The target is the ParE toxin of the type II toxin-antitoxin system parDE from Sphingobacteriaceae.

Target sequence: MEIVVRFHPSVLLYLNELVDVLFYENYFSIRESAIDYVTRLIDTVERKIGKAQYHIAPKVIAHRGSWFIHFNISQKTTWYFLFEKSGNHYLITYVFNNYSKEAQNLNL

Starting nanobody, numbered sequentially along the chain: EVQLVESGGGLVQPGGSLTLSCAASGSISNLYEVAWYRQAPGKKRELVAGIKSYGRTDYMDSVKGRFTISRDNAKNSVYLQMNSLRAEDTAVYYCAAKDPMTVNSPKYWGQGTLVTVSS

The two are predicted to dock like this:
Amino acid sequence: MEIVVRFHPSVLLYLNELVDVLFYENYFSIRESAIDYVTRLIDTVERKIGKAQYHIAPKVIAHRGSWFIHFNISQKTTWYFLFEKSGNHYLITYVFNNYSKEAQNLNL
Amino acid sequence: EVQLVESGGGLVQPGGSLTLSCAASGSISNLYEVAWYRQAPGKKRELVAGIKSYGRTDYMDSVKGRFTISRDNAKNSVYLQMNSLRAEDTAVYYCAAKDPMTVNSPKYWGQGTLVTVSS
Repeated sequence: MEIVVRFHPSVLLYLNELVDVLFYENYFSIRESAIDYVTRLIDTVERKIGKAQYHIAPKVIAHRGSWFIHFNISQKTTWYFLFEKSGNHYLITYVFNNYSKEAQNLNL
Repeated sequence: EVQLVESGGGLVQPGGSLTLSCAASGSISNLYEVAWYRQAPGKKRELVAGIKSYGRTDYMDSVKGRFTISRDNAKNSVYLQMNSLRAEDTAVYYCAAKDPMTVNSPKYWGQGTLVTVSS
């Protein structure tokens, strides 16, 4: 059974802006490396969402999505993606990492 | 803003090989994925192979082990090496690309190159 994953435009805007943040704040010396990092985030969501252990979103953030997955691309950064699910269709609705205010508000 | 031009199609015997090329007008390092699709007459367009900006590849099941997708960022080009060609591989092959804002479906498409596998 084929899984269908789609990203809400607000998530895509966040990820596109993240490329600029990663490059201009010197996390990467060349912009292509920042693009590769964000590409790995997107690709990892698409590869894992149907196989990874889901978590129910806590009430304080449940308006952003009913469930979430998380994973690391690098050792220190955990990424959280919220989503809605209907059968084999997944809509990614929100994203943050462990350094964000959302993670602090959730004691993550 | 990105133009894609395919080349390398043609007539080939069963069991033969072809290399398709996709030349981009802009840098392919900014693209989330470049992929090859194909469409035979009367059939839906189907994804054949894709390559992510950081190099990870995917293939449809029927071409695994026979086709290899690759990229050359310096030449702004993506290639599809097709080996052990079969009659069912006959189709128009399209190069397509997604950028980070168009992850859900390809925004950029080439005009296509015809591959005919026939005795």

All structures and binding outcomes here are computed predictions, with no experimental measurement behind them.

## Variant 1

Is the nanobody likely to gain or lose affinity with Asn104Val? It is likely to lose a great deal. Asn104, in CDR3, lies against target Arg6 and Phe7 and hydrogen-bonds to the Phe7 backbone. With valine, no reliable binding pose emerges, perhaps because its side chain cannot hydrogen-bond to that strand. The starting nanobody remains the parent sequence.

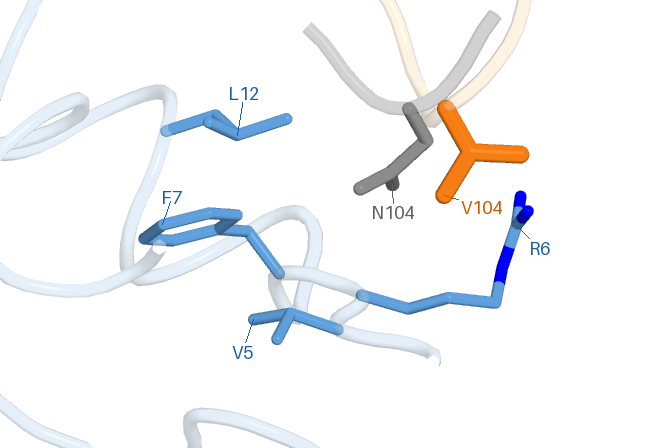
Asn104Val overlaid on the parent pose near target Arg6 and Phe7, with the old side chain gray, the new one orange and target residues blue. Here and below, any dashes link polar atoms that lie close in one sampled model; the text counts only contacts that most of the models share.

## Variant 2

How is binding affected by Met101Glu + Val103Ile? Very negatively, the prediction says. In the parent's CDR3, Met101 touches target Leu12, Leu13 and Asn16, while Val103 nestles against target Phe7, Leu12 and Ile42. The variant cannot be placed with confidence. A charge beside the leucines could be costly, as could extra bulk at 103, but the two effects are not separated.

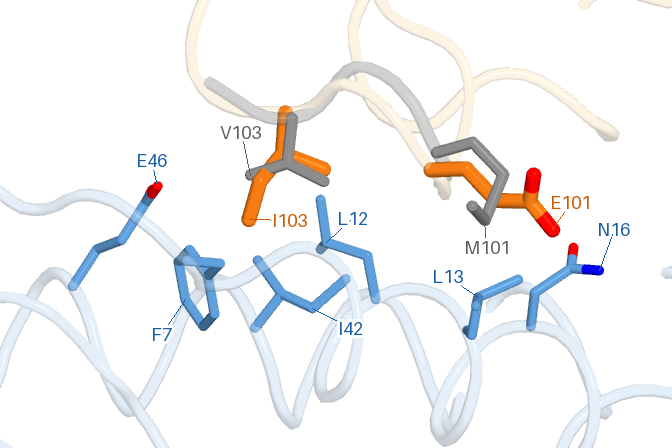
Met101Glu + Val103Ile overlaid on the parent pose, with target Phe7, Leu12, Leu13, Asn16 and Ile42.

## Variant 3

Is Ser53Gly + Asn104Trp better, worse or a tie? Far worse in predicted binding. Ser53, in CDR2, hydrogen-bonds to target Asp36 and Thr39, and glycine removes its hydroxyl. Tryptophan replaces the small amide beside the target strand with a bulky ring. Either change might explain why no dependable complex is found.

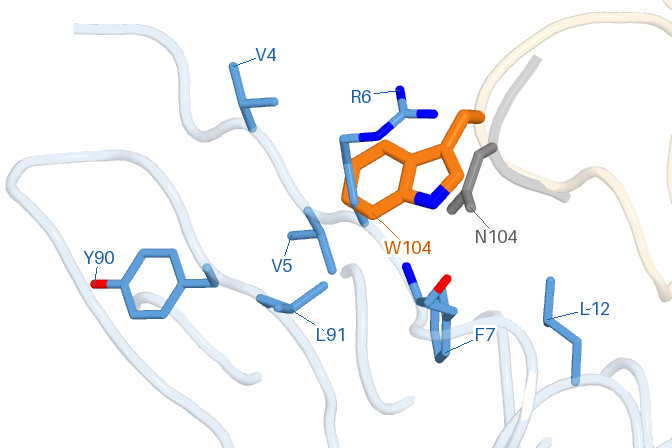
Asn104Trp overlaid on the parent pose, near target Val5, Arg6, Phe7 and Tyr90.

## Variant 4

What is the verdict on Ser29Lys + Ser53Gly? Favourable: predicted binding improves. In CDR1, Lys29 forms a salt bridge with target Glu32 where serine offers a hydrogen bond. Gly53 gives up the hydrogen bonds to target Asp36 and Thr39 and only grazes them. Elsewhere, binder Tyr32 gains contact with target Asp43, including a hydrogen bond to its backbone, while binder Lys52 loses touch with target Thr39.

Charge pairing and extra room beside this acidic helix may both help. The result also points to tryptophan as the likelier problem in variant 3. Both substitutions enter the parent sequence.

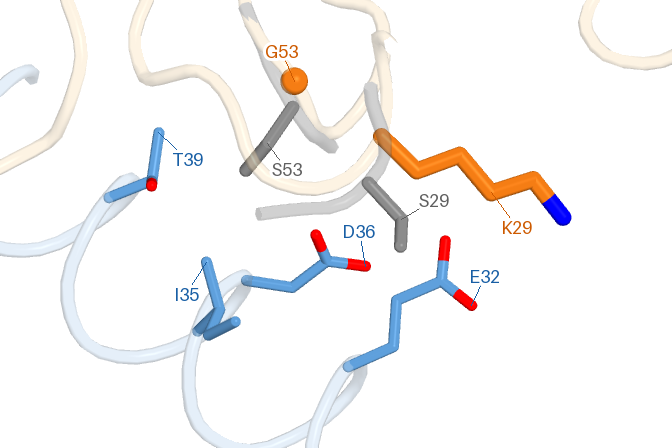
Ser29Lys + Ser53Gly beside target Glu32, Ile35, Asp36 and Thr39.

## Variant 5

Should Lys29Arg + Asp99Thr gain or lose affinity? It is expected to gain. Arg29 still rests against target Glu32, but its salt bridge goes to target Asp36, so the longer side chain may serve both acidic residues. Position 99, in CDR3, has no lasting target contact before or after, although removing a negative charge could help indirectly. Neither substitution earns sole credit, and both are carried forward.

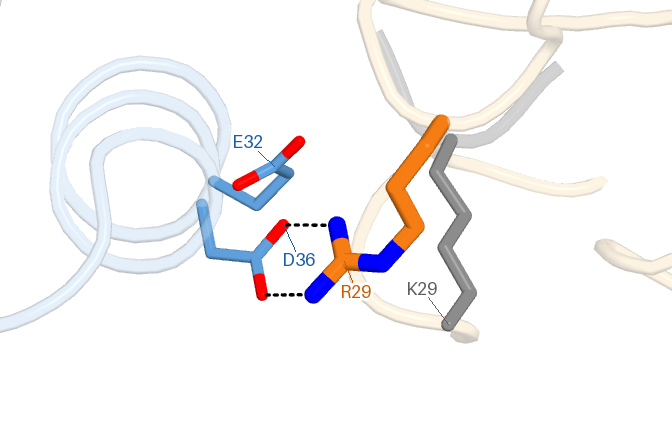
Lys29Arg with target Glu32 and Asp36.

## Variant 6

How does Tyr32Asn affect binding? Negatively, with a large predicted loss. The CDR1 tyrosine spans target Thr39, Ile42 and Asp43, hydrogen-bonding to Glu46 and the Asp43 backbone. Asparagine touches and hydrogen-bonds to Thr39 alone, and seems too short to replace the ring. Binder Asn104 gains contact with target Phe7, but the backbone of binder Pro100 loses its hydrogen bond to target Asn16.

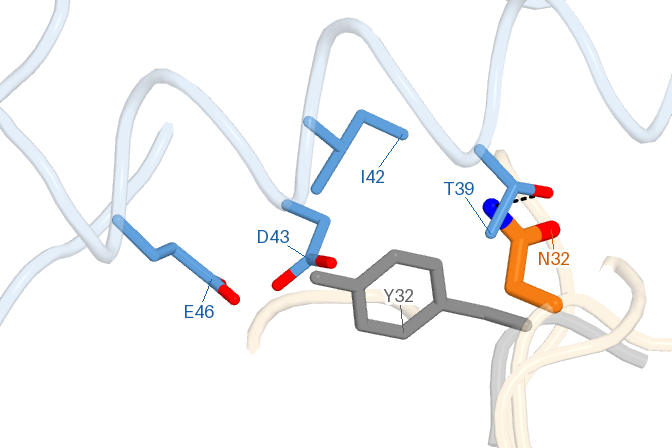
Tyr32Asn facing target Thr39, Ile42, Asp43 and Glu46.

## Variant 7

Better, worse or a tie for Tyr54Thr + Asn104Asp? Much worse, as modelled. Tyr54, in CDR2, covers target Asp36, Thr39, Arg40 and Asp43 and hydrogen-bonds to the last. The variant has no trustworthy pose. Threonine probably covers less of the helix, and aspartate, though shaped like asparagine, lacks the amide that can donate a hydrogen bond to the target's Phe7 backbone.

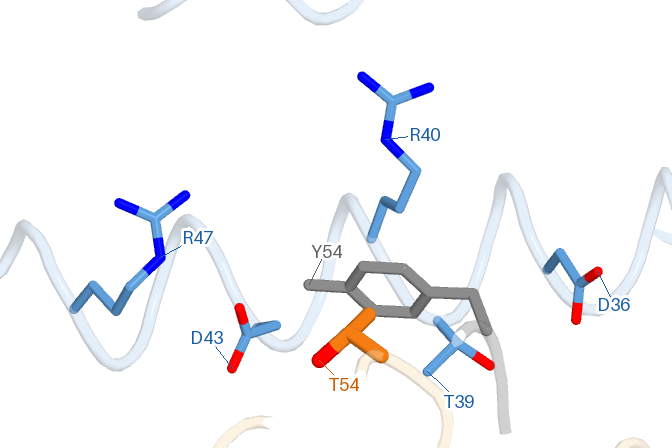
Tyr54Thr alongside target Asp36, Thr39, Arg40 and Asp43.

## Variant 8

What is the verdict on Tyr32Asn + Tyr54Gly? Unfavourable, with far weaker binding expected. Both aromatic rings that lie along the target helix around Thr39 and Asp43 are gone, and the nanobody's placement becomes uncertain. Tyr32Asn is damaging by itself, so the added cost of Tyr54Gly is unknown.

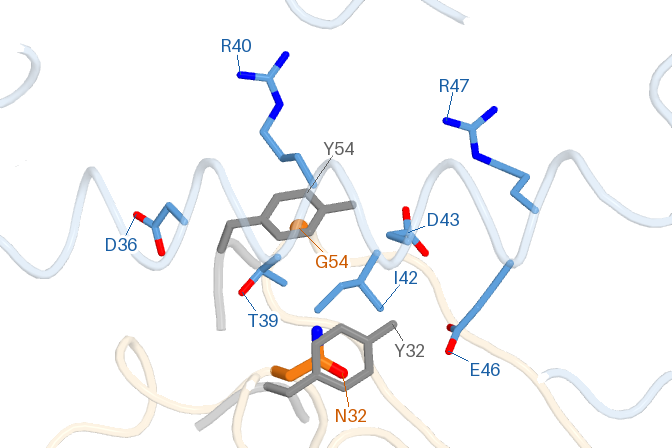
Tyr32Asn + Tyr54Gly with target Asp36, Thr39, Arg40, Ile42, Asp43 and Glu46.

## Variant 9

Is affinity likely to rise or fall with Arg29Ser + Arg56Lys? It is predicted to fall sharply. Ser29 hydrogen-bonds to target Glu32, but the salt bridge to target Asp36 disappears. In CDR2, Lys56 loses arginine's bridge to target Asp43 while staying near the positive target Arg47, so it may keep the repulsion without the attraction. Hydrogen bonds from binder Tyr32 to target Asp43 and from binder Pro100 to target Asn16 also go.

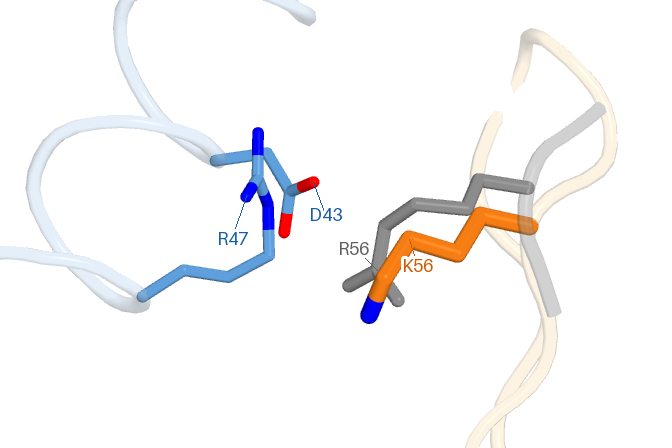
Arg56Lys near target Asp43 and Arg47.

## Variant 10

What does Asn30Val + Asn104Ile do to binding? It weakens it greatly in the prediction. In the parent sequence, Asn30 of CDR1 touches target Ile35, and Asn104 hydrogen-bonds to target Arg6 and Phe7. No convincing pose is found for the variant. Isoleucine is branched and nonpolar like the valine of variant 1, so position 104 alone could account for the loss.

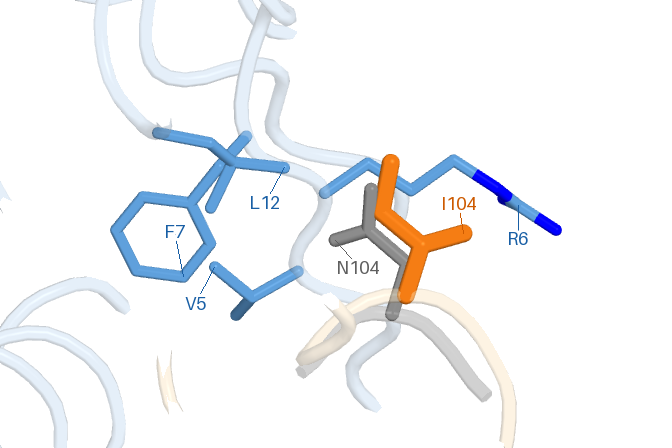
Asn104Ile beside target Val5, Arg6, Phe7 and Leu12.

## Variant 11

Does Met101Leu + Asn104Tyr rank as better, worse or tied? Far worse in computed binding. Leucine keeps a hydrophobic side chain at the position facing target Leu12 and Leu13, yet the complex cannot be modelled reliably. Replacing the amide beside target Phe7 with a large ring is the likelier cause, though leucine is not tested alone.

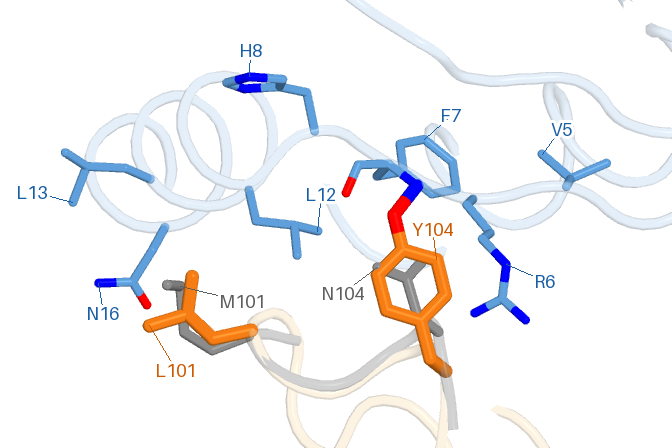
Met101Leu + Asn104Tyr with target Arg6, Phe7, Leu12, Leu13 and Asn16.

## Variant 12

What is the verdict on Arg29Ser + Gly53Ser? Unfavourable: predicted binding weakens. Ser53 recovers its hydrogen bonds to target Asp36 and Thr39, while Ser29 touches target Glu32 but cannot form the salt bridge to Asp36. Binder Tyr32 loses its hold on target Asp43, and binder Pro100 its bond to target Asn16. The recovered hydrogen bonds apparently do not repay these losses.

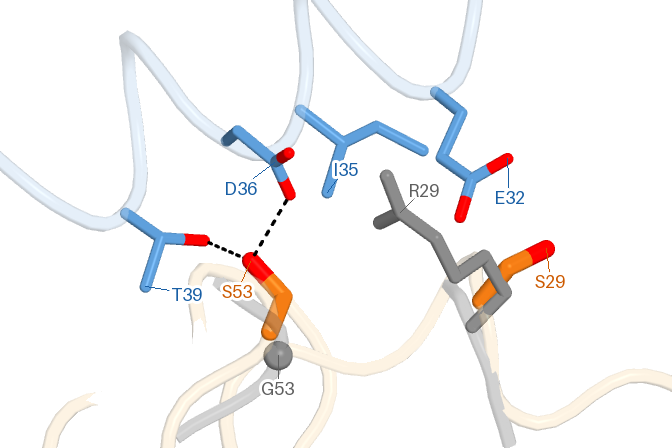
Arg29Ser + Gly53Ser near target Glu32, Ile35, Asp36 and Thr39.

## Variant 13

Is Lys52Ala + Arg56Gln likely to gain or lose affinity? A heavy loss is expected. In the parent sequence, both CDR2 residues form salt bridges with target Asp43. With their charges removed, the nanobody adopts a different pose, with Ala52 against target Lys101 and Gln56 against target Glu102. This suggests that the two bridges help position it on the helix.

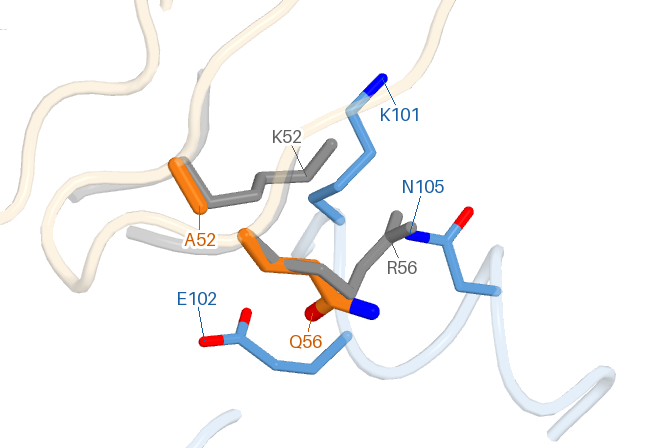
Lys52Ala + Arg56Gln, with the parent nanobody overlaid on the new pose near target Lys101, Glu102 and Asn105.

## Variant 14

How is binding affected by Asn104Phe + Lys107Gly? Negatively, and by a wide predicted margin. Phenylalanine has no side-chain group to hydrogen-bond with the target's Phe7 backbone, and no credible pose results. Lys107, also in CDR3, makes no persistent target contact, so suspicion falls on position 104, although glycine could loosen the loop.

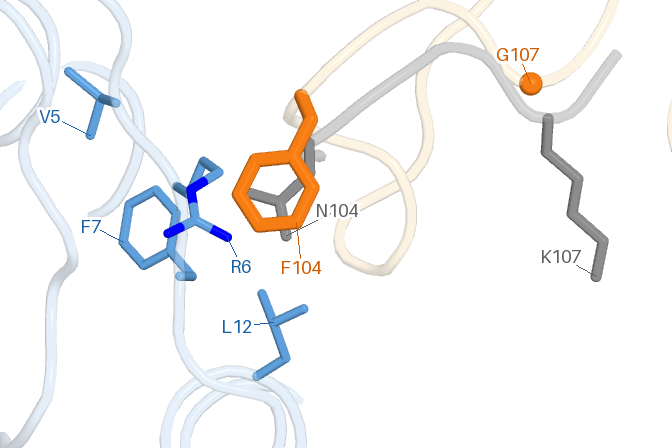
Asn104Phe + Lys107Gly with target Val5, Arg6, Phe7 and Leu12.

## Variant 15

Is Pro100Ile better, worse or a tie? Better, by prediction. The CDR3 proline contributes a backbone hydrogen bond to target Asn16. Isoleucine instead settles among target Leu15, Asn16, Val38 and Ile42. Filling this largely hydrophobic patch between helices seems to outweigh losing that bond and some packing of binder Tyr32 against target Asp43. Ile100 joins the parent sequence.

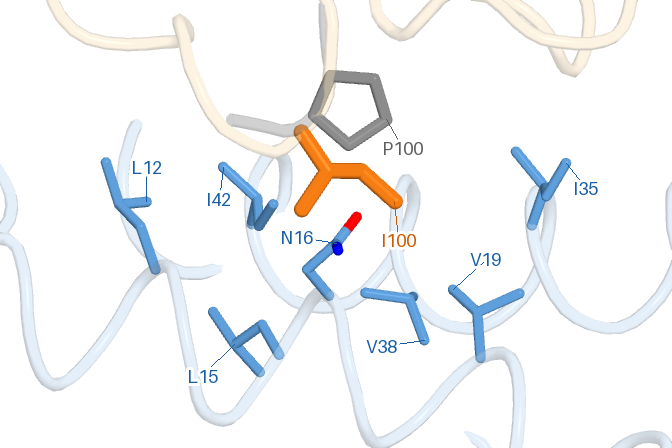
Pro100Ile among target Leu15, Asn16, Val38 and Ile42.

## Variant 16

What is the verdict on Arg56Gln + Met101Tyr? Unfavourable, with much weaker modelled binding. Gln56 still touches target Arg47 but has no salt bridge to target Asp43. Tyr101 hydrogen-bonds to target Asn16 but gives up methionine's contacts with target Leu12 and Leu13. Binder Ile100 also loses target Leu15 and Val38, and binder Lys52 now sits near the like charge of Arg47. Poorer charge pairing and poorer hydrophobic fit may both contribute.

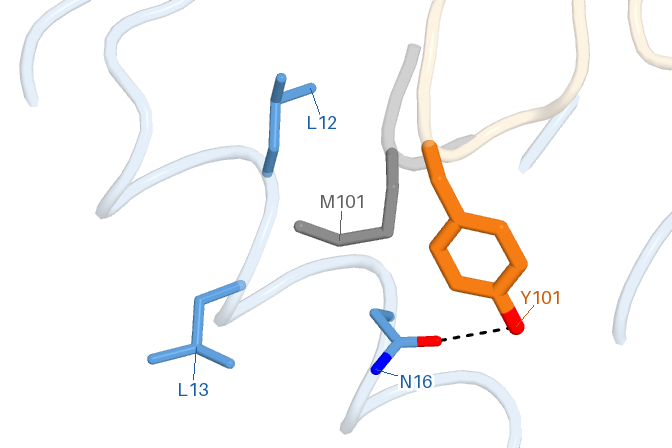
Met101Tyr beside target Leu12, Leu13 and Asn16.

## What the predictions favour

Variant 15 ranks highest, with far better predicted binding than the starting nanobody, from which it differs by Ser29Arg + Ser53Gly + Asp99Thr + Pro100Ile.

Its sequence: EVQLVESGGGLVQPGGSLTLSCAASGSIRNLYEVAWYRQAPGKKRELVAGIKGYGRTDYMDSVKGRFTISRDNAKNSVYLQMNSLRAEDTAVYYCAAKTIMTVNSPKYWGQGTLVTVSS

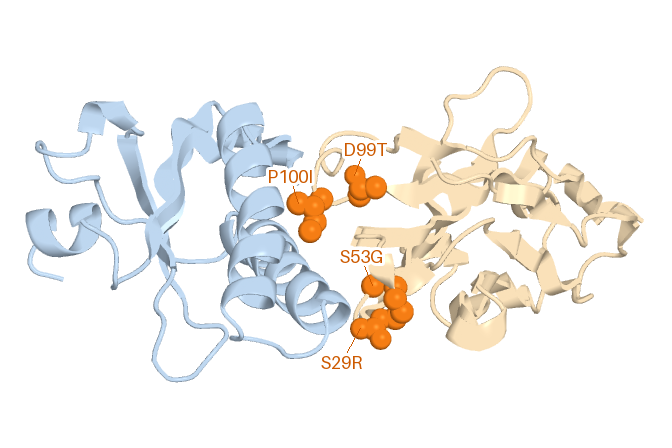
The whole final complex, with the target pale blue, the nanobody pale orange and side chains that differ from the start as orange spheres.

Along the target's acidic helix, the predictions favour positive and aromatic binder side chains: Arg29 for target Glu32 and Asp36, Lys52 and Arg56 for target Asp43, and tyrosines at 32 and 54 to cover the surface and hydrogen-bond to it. Binder Gly53 and Thr99 accompany gains, but neither is assessed alone.

In CDR3, they favour nonpolar Ile100, Met101 and Val103 over the target's hydrophobic patch around Leu12, Leu15 and Ile42. They also favour Asn104, whose small amide suits the backbone of target Phe7; every variant that replaces it lacks a reliable pose.

The clearest things to avoid are replacing binder Asn104 and shortening Tyr32. Paired substitutions also argue against removing the salt bridges, shrinking Tyr54, or putting a charge or a bulky ring at 101. A hydrogen bond is not always worth keeping: at binder position 100, the predictions prefer a well-fitted hydrophobic side chain.